# Swapping side chains on a minibinder for a tautomerase-like protein

The target was a tautomerase cis-CaaD-like domain-containing protein from Leotiomycetes: MPILKFYTNPGQLTSEEKQELAITLTSIYARIMPAFFVNIMFHELAPENFFVGGKPTNGTFVRFAAEHIAVNWNDDLERANQYLNFVGDLFTNNFEPRGWTWEFSVTESRRELWRIQSLVPPPVGSEEMKTWDEAGKGVPWKGGKL

The starting design was a minibinder of 77 residues: SQEEINTLMGIVIILLGPKDPAELVAKFSEEQVMEAARKALAAQKALAGPDHPKFSEEAIEKRLRDFRREYRRHQRQ

Co-folded model of the target and the binder:
Amino acid sequence: MPILKFYTNPGQLTSEEKQELAITLTSIYARIMPAFFVNIMFHELAPENFFVGGKPTNGTFVRFAAEHIAVNWNDDLERANQYLNFVGDLFTNNFEPRGWTWEFSVTESRRELWRIQSLVPPPVGSEEMKTWDEAGKGVPWKGGKL
Amino acid sequence: SQEEINTLMGIVIILLGPKDPAELVAKFSEEQVMEAARKALAAQKALAGPDHPKFSEEAIEKRLRDFRREYRRHQRQ
């Protein structure tokens, strides 16, 4: 948590662009949770495997999908809009000048259905979470097994 | 801390689209850069929750003051 996925055509984003996105998007979350919670994937799909509006993509469309697990907004759309507007501005400023189009969404998953190192993750802000942050991985703790 | 300033600078750069701090100061006014920093902190606050102590009004204003000082240092170069 979060799980961040970009869907593009092959080579549409350079390796340097991918690294910059991965580092920067991770840093947004890392103020509040361990950085290793952030998984970011770049799915490169040939045009015959990636369609928009019934037509193959042509190197000018980006799909971004985030899944949030550790923190959910639920019905607090005012908070959600602060994040969504930021991500929207980020994509506008970086993709619109290239003549690209994009779409993004966030899904929210139940925290109770989530494991790291096969453990129940501790609450955000707990002392156990600080231990996980320092270790860079899930570490056994009293609440870690149900 | 310098790490927090550098992190916020990196977020502002990717938000506004320049390639580095030199291009940032060349293309954008201080007002635009500070508004971008405020948006970045608001996004982090949205993830943290409304009452998170790291994102109180006082904490945000301190981070913005520290960030403005760093931005002005780059401007002078």

The site on the target was mostly helical. Its hydrophobic residues included Leu21, Ile28, Ile32, Tyr83, Phe86 and Leu90, alongside the charged Glu20, Arg31, Arg79 and Asp89. The binder met it mainly with helices 1 and 3 and the loop after helix 3.

Nothing here was measured: all structures and binding effects are computational predictions. Each variant was made from the best design up to that point, called the working design.

## Helix 3 and its neighbours

The first variant combined K39F, A46Y and F55D, and predicted binding was greatly diminished. The binder's Lys39 had formed a salt bridge with target Asp89, its Ala46 had made backbone hydrogen bonds with target Trp73 and Arg79, and its Phe55 had rested against target Arg31 and Ile32. The variant could not be placed reliably, so no single swap could be blamed.

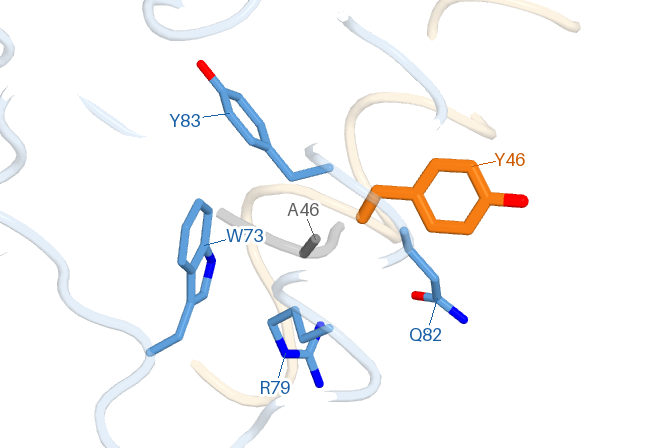
A46Y with the old side chain in gray, the new one in orange, and target Trp73, Arg79, Gln82 and Tyr83 in blue. Dashes in these pictures mark polar contacts in a single prediction; only those that persist from model to model count as bonds in the text.

With I11Y, K39S and A46Y, the binder was expected to bind far less tightly. Its Ile11 had nestled against target Thr24, Ile28 and Phe86, whereas Tyr11 met Ser27 and Ile28. Ser39 gave up the salt bridge. Tyr46 found new partners, including a hydrogen bond to target Glu108, but the binder shifted and helix 1 lost contacts. The larger rings may not have fitted the original arrangement.

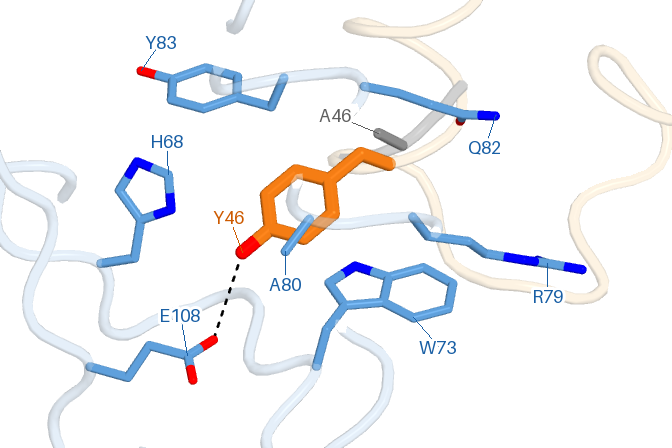
A46Y among target Trp73, Arg79, Ala80, Tyr83 and Glu108.

For the binder carrying I11R, Q44I and R63Q, predicted association was disfavored relative to the working design. Arg11 traded hydrophobic packing for a place beside target Arg31, where like charges probably repelled, despite a new hydrogen bond to the target's Ser27 backbone. Ile44 could not make Gln44's hydrogen bond to the backbone of target Ile28. Gln63 removed a positive charge near Arg31, but any relief was insufficient.

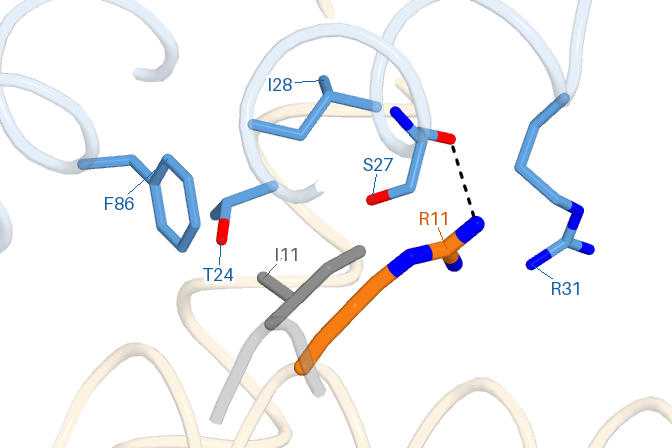
I11R with target Thr24, Ser27, Ile28, Arg31 and Phe86.

When Q44R, A46L and F55R were made, predicted binding went down sharply. No dependable bound structure emerged. The binder's Gln44 and Phe55 had both touched target Arg31, so arginines there may have crowded positive charges together, while Leu46 added bulk where the backbone had approached the target closely.

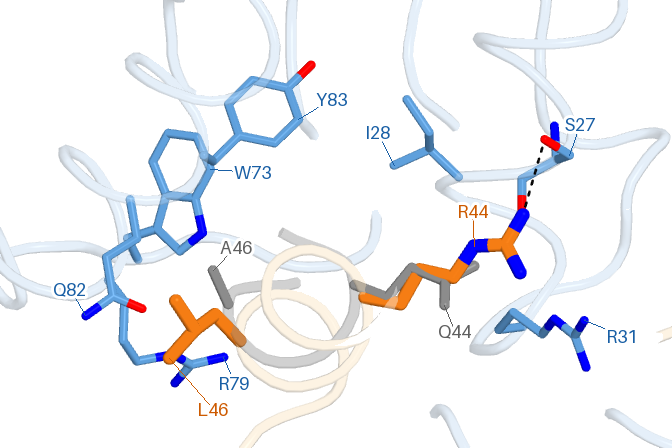
Q44R and A46L with target Ile28, Arg31, Trp73 and Arg79.

## The end of helix 1 and the edges of the interface

Following P18G, the target was predicted to be bound far better than by the working design. Neither proline nor glycine at this binder loop position made steady contact with the target. Binder Arg63 gained packing against target Arg31, but that hardly explains so large an effect. Glycine allows backbone shapes that proline forbids, which may have helped the neighbouring helix 1 settle. This variant became the working design.

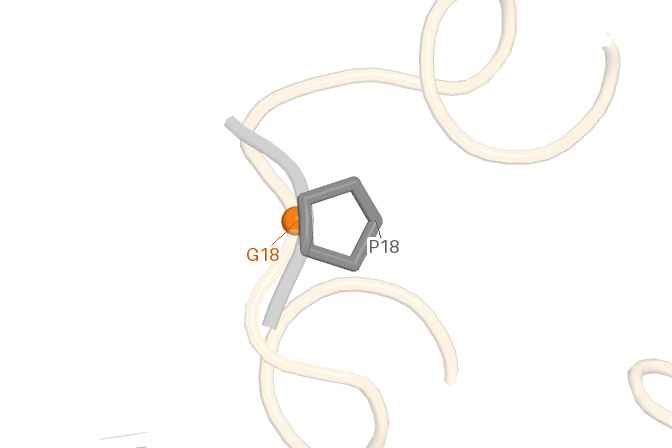
P18G, with no target residue close enough to be drawn.

Next came I14A, which greatly diminished predicted binding. On helix 1, Ile14 had lain against target Glu20, Leu21 and Thr24 while its backbone hydrogen-bonded to Asn94. The variant had no reliable placement, suggesting that a lone methyl group covered too little of that patch in this design.

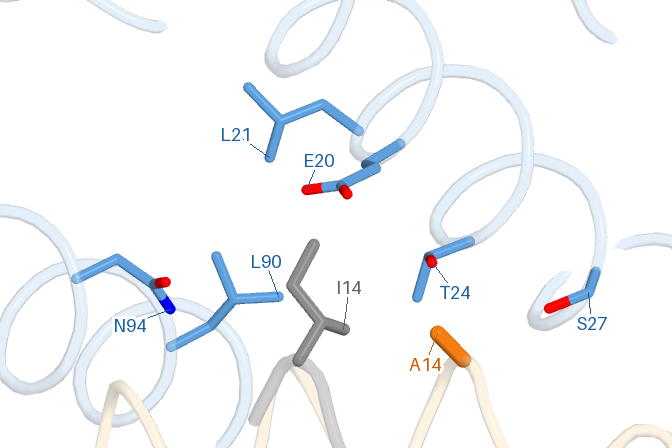
I14A laid onto the earlier pose, with target Glu20, Leu21, Thr24 and Asn94.

With R38K, the binder was expected to bind about as tightly as before. This helix 3 position kept its positive charge, and neither side chain consistently reached the target. The swap was not kept.

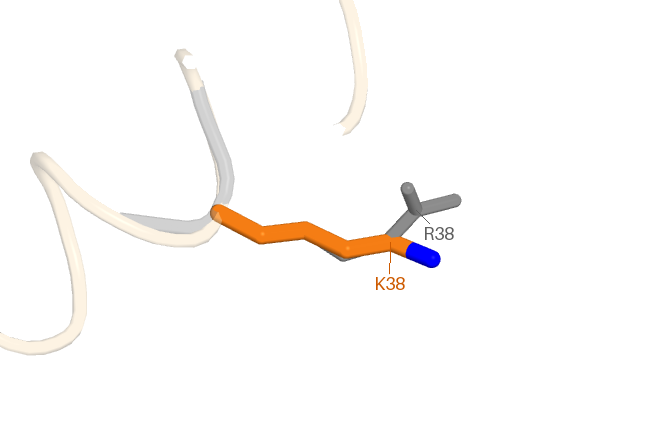
R38K, with no target residue within drawing range.

For the binder carrying F55K, computed association was on par with the working design. Lys55 lost the contacts that the loop's phenylalanine had made with target Arg31 and Ile32. Other contacts rearranged, including a new backbone hydrogen bond between binder Ala48 and target Arg79, and may have compensated. Phe55 stayed, though it seemed dispensable.

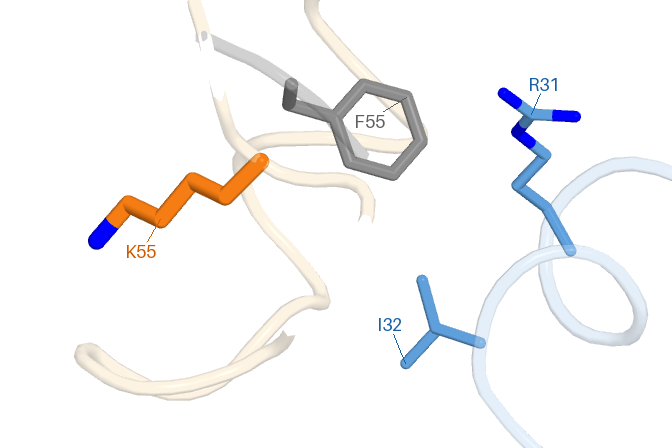
F55K beside target Arg31 and Ile32.

When E4Y, I14A and K54L were made together, predicted binding fell steeply. The binder's Glu4 had formed a salt bridge with target Arg31, and its Lys54 had hydrogen-bonded to that residue's backbone. Now Leu54 only grazed Arg31, and Tyr4 and Ala14 had no lasting partners. Helix 1 presented Ile5, Leu8 and Met9 instead, in a shifted pose. I14A alone had been damaging enough to account for the loss.

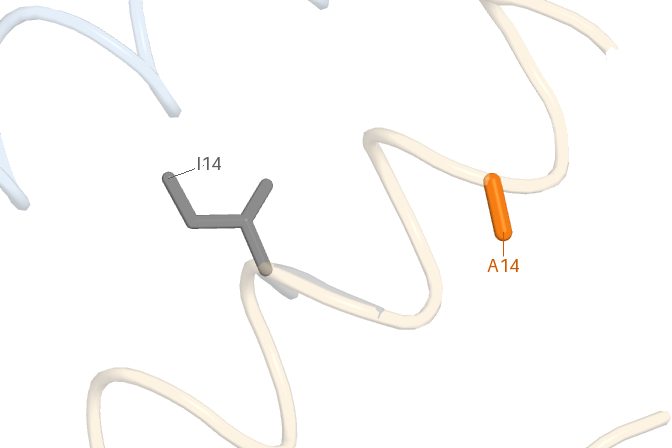
I14A, with the old binder laid onto the new pose.

## Where helices 1 and 3 meet the target

Following A46M, the target was predicted to be bound far worse than by the working design. Met46 touched target Arg79 and Gln82 and kept the backbone hydrogen bond with Trp73, but lost the one with Arg79. This single swap suggested that alanine's small size let the helix 3 backbone come close, which also fitted the variants containing tyrosine or leucine here.

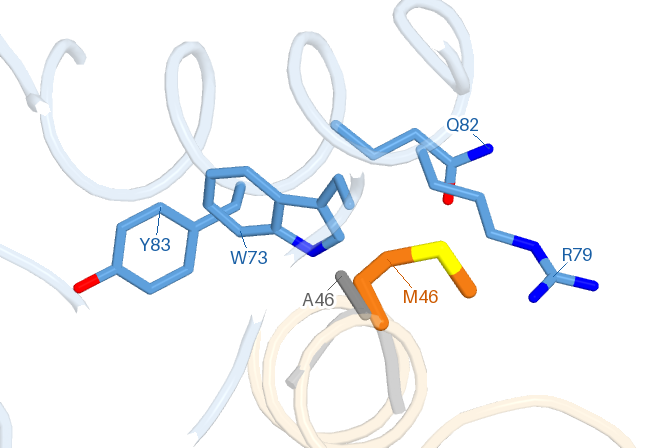
A46M with target Trp73, Arg79, Gln82 and Tyr83.

I14Y was then examined, and modelled binding was greatly diminished. Isoleucine's fit against target Glu20, Leu21 and Thr24 gave way to an uncertain placement. More bulk was evidently not sufficient: a rigid ring with a polar tip may have been a poor match for this patch.

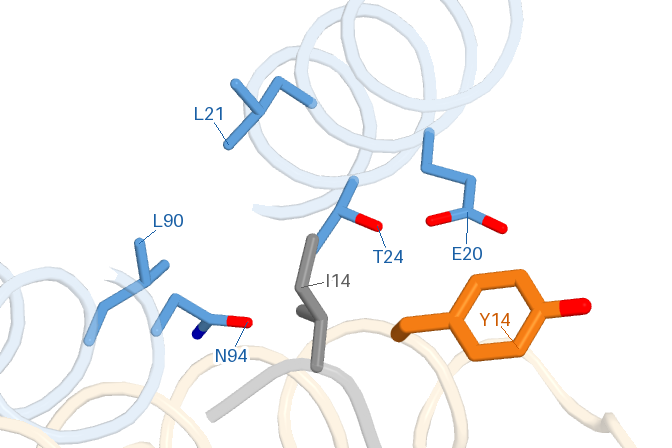
I14Y laid onto the earlier pose, with target Glu20, Leu21, Thr24 and Leu90.

With K39I, A43T and Q44M, the binder was expected to bind about as tightly as the working design. Along helix 3, Ile39 lost the salt bridge to target Asp89, and Met44 lost the hydrogen bond to target Ile28. Thr43 kept alanine's contact with target Phe86, reached Tyr83 and hydrogen-bonded to Gln82. Gains and losses may have cancelled, and none of the swaps was kept.

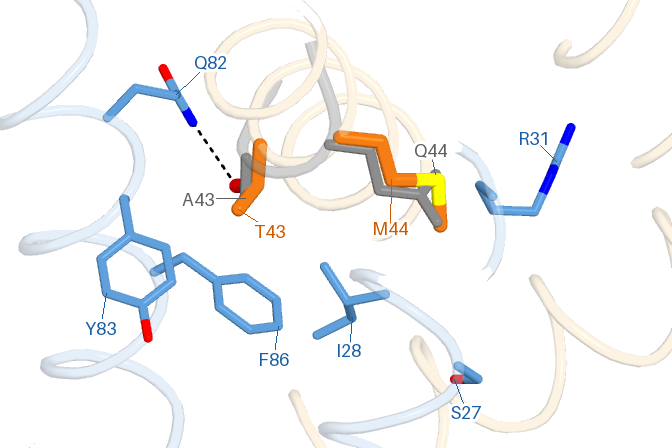
A43T and Q44M with target Ile28, Arg31, Gln82, Tyr83 and Phe86.

For the binder carrying I14M, L15Y and K54F, predicted association was favored over the working design. Flexible Met14 kept isoleucine's partners and also reached target Leu90. Tyr15 preserved leucine's packing against target Phe86, Asp89 and Leu90 while adding a hydrogen bond to Asp89. Phe54 lay against target Arg31 without lysine's like charge.

Any of these could have helped, even as binder Lys39 exchanged its salt bridge for contact with target Phe86. All three swaps joined P18G in the working design.

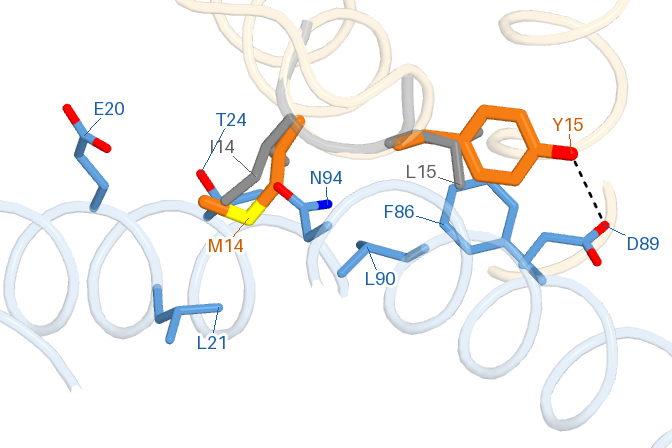
I14M and L15Y with target Glu20, Leu21, Thr24, Phe86, Asp89 and Leu90.

## Helix 1 and the surroundings of target Arg31

When E4Y, M14A and Y15L were made, predicted binding dropped a long way. All three positions lost steady contact, taking with them the salt bridge to target Arg31 and the hydrogen bond to target Asp89. The binder shifted, and its Ile11 left target Ile28 and Phe86. Several supports of helix 1 had changed at once, so their shares were unclear.

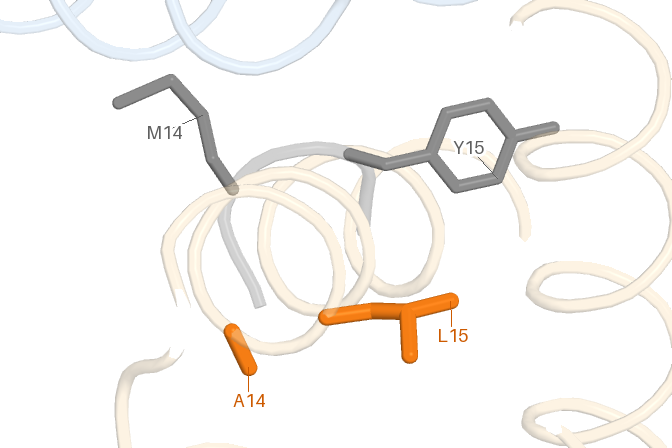
M14A and Y15L, with the old binder laid onto the new pose.

Following E4Y, Y15L and F54K, the target was predicted to be bound far worse than by the working design. Again the pose moved, and none of the new side chains held onto the target. Binder Met14 lost its contact with target Glu20, so keeping methionine was apparently not enough to hold helix 1 in place.

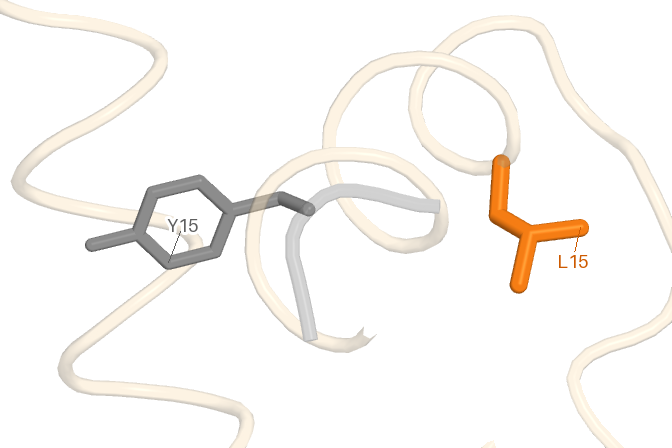
Y15L, with the old binder laid onto the new pose.

F54K was examined alone, and it greatly diminished predicted binding. Where Phe54 had rested on target Arg31, Lys54 formed a salt bridge with target Glu20 in a different pose. Repulsion from Arg31 may have contributed. Earlier designs had accommodated lysine here, however, so this showed phenylalanine's value only alongside Met14 and Tyr15.

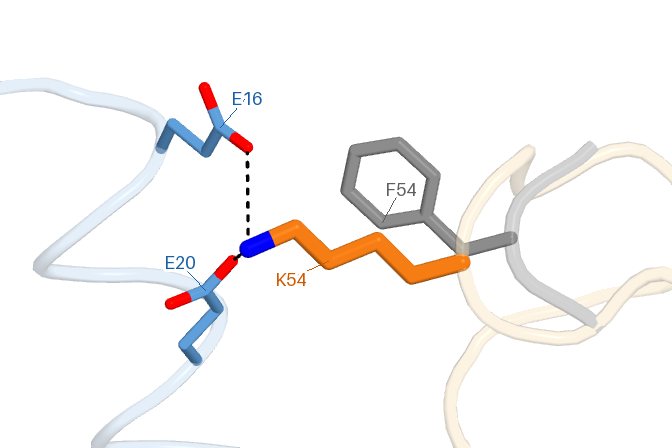
F54K near target Glu16 and Glu20, with the old binder laid onto the new pose.

With M14A, the binder was expected to bind much less tightly. Methionine had spanned target Glu20, Leu21, Thr24 and Leu90, while alanine kept no steady contact. As the binder shifted, its Glu4 and Ile11 also lost partners, suggesting that Met14 helped position the whole helix.

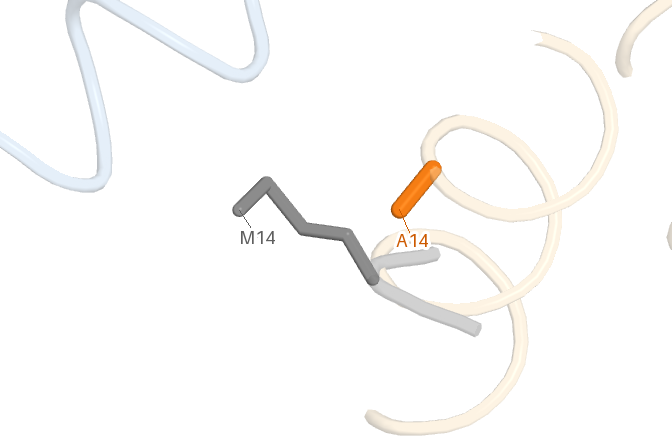
M14A, with the old binder laid onto the new pose.

For the binder carrying E4Y, M14A and D20N, predicted association was on par with the working design. This time Ala14 touched target Thr24 and kept the backbone hydrogen bond to Asn94, while Tyr4 leaned on target Arg31 in place of the salt bridge. Neither Asp20 nor Asn20, in a binder loop, made steady contact with the target.

The accompanying swaps apparently offset the cost of alanine, although the contacts did not show how. The working design stayed unchanged.

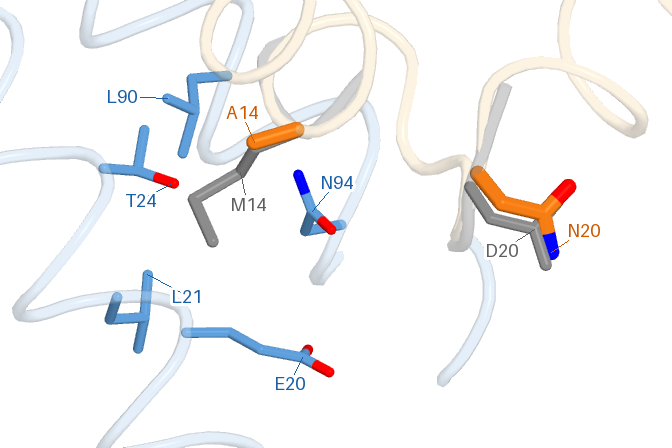
M14A and D20N with target Glu20, Leu21, Thr24, Leu90 and Asn94.

When R63E was made, predicted binding stayed about level. On helix 4, Glu63 replaced a like charge near target Arg31 with a salt bridge. Meanwhile, binder Glu4 and Phe54 lost their contacts with that arginine, so the swap may simply have exchanged its partners. It was not kept.

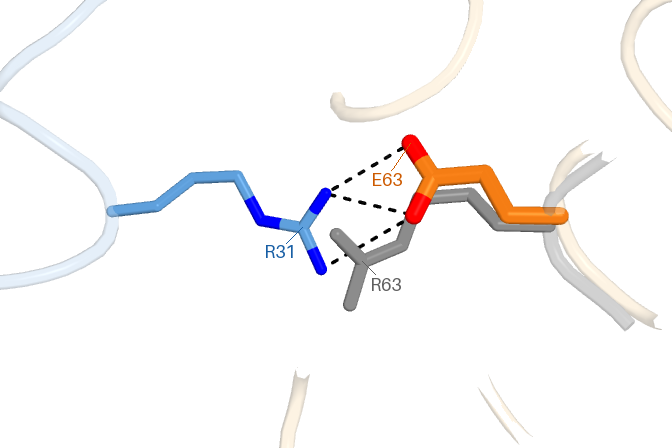
R63E beside target Arg31.

## The whole interface

The best design overall carried I14M, L15Y, P18G and K54F, and was predicted to bind far better than the start: SQEEINTLMGIVIMYLGGKDPAELVAKFSEEQVMEAARKALAAQKALAGPDHPFFSEEAIEKRLRDFRREYRRHQRQ

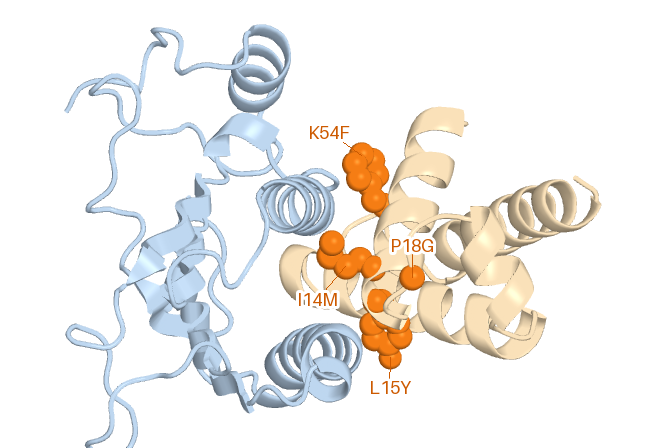
The final complex, with the target in pale blue, the binder in pale orange and the side chains that differ from the start as orange spheres.

On the binder's helix 1, the predictions favored hydrophobic packing: Ile11 against target Ile28 and Phe86, and a sizeable nonaromatic side chain, methionine or isoleucine, at position 14. Tyr15 added a hydrogen bond to target Asp89, though its benefit was never isolated. In the following loop, glycine at 18 was strongly favored over proline despite having no steady target contact.

On helix 3, they favored a small Ala46, with its backbone bonded to target Trp73 and Arg79. Binder Gln44 and Leu47 also carried contacts, although the first was replaceable in one combination and the second was never varied. Around target Arg31, the best design had an acidic Glu4 and preferred aromatic Phe54 to lysine, while another acid at 63 brought no gain.

The predictions argued against bulk at binder position 46, tyrosine at 14, and alanine at 14 without compensating swaps. Less directly, they also discouraged tyrosine or arginine at 11 and further positive charge beside target Arg31.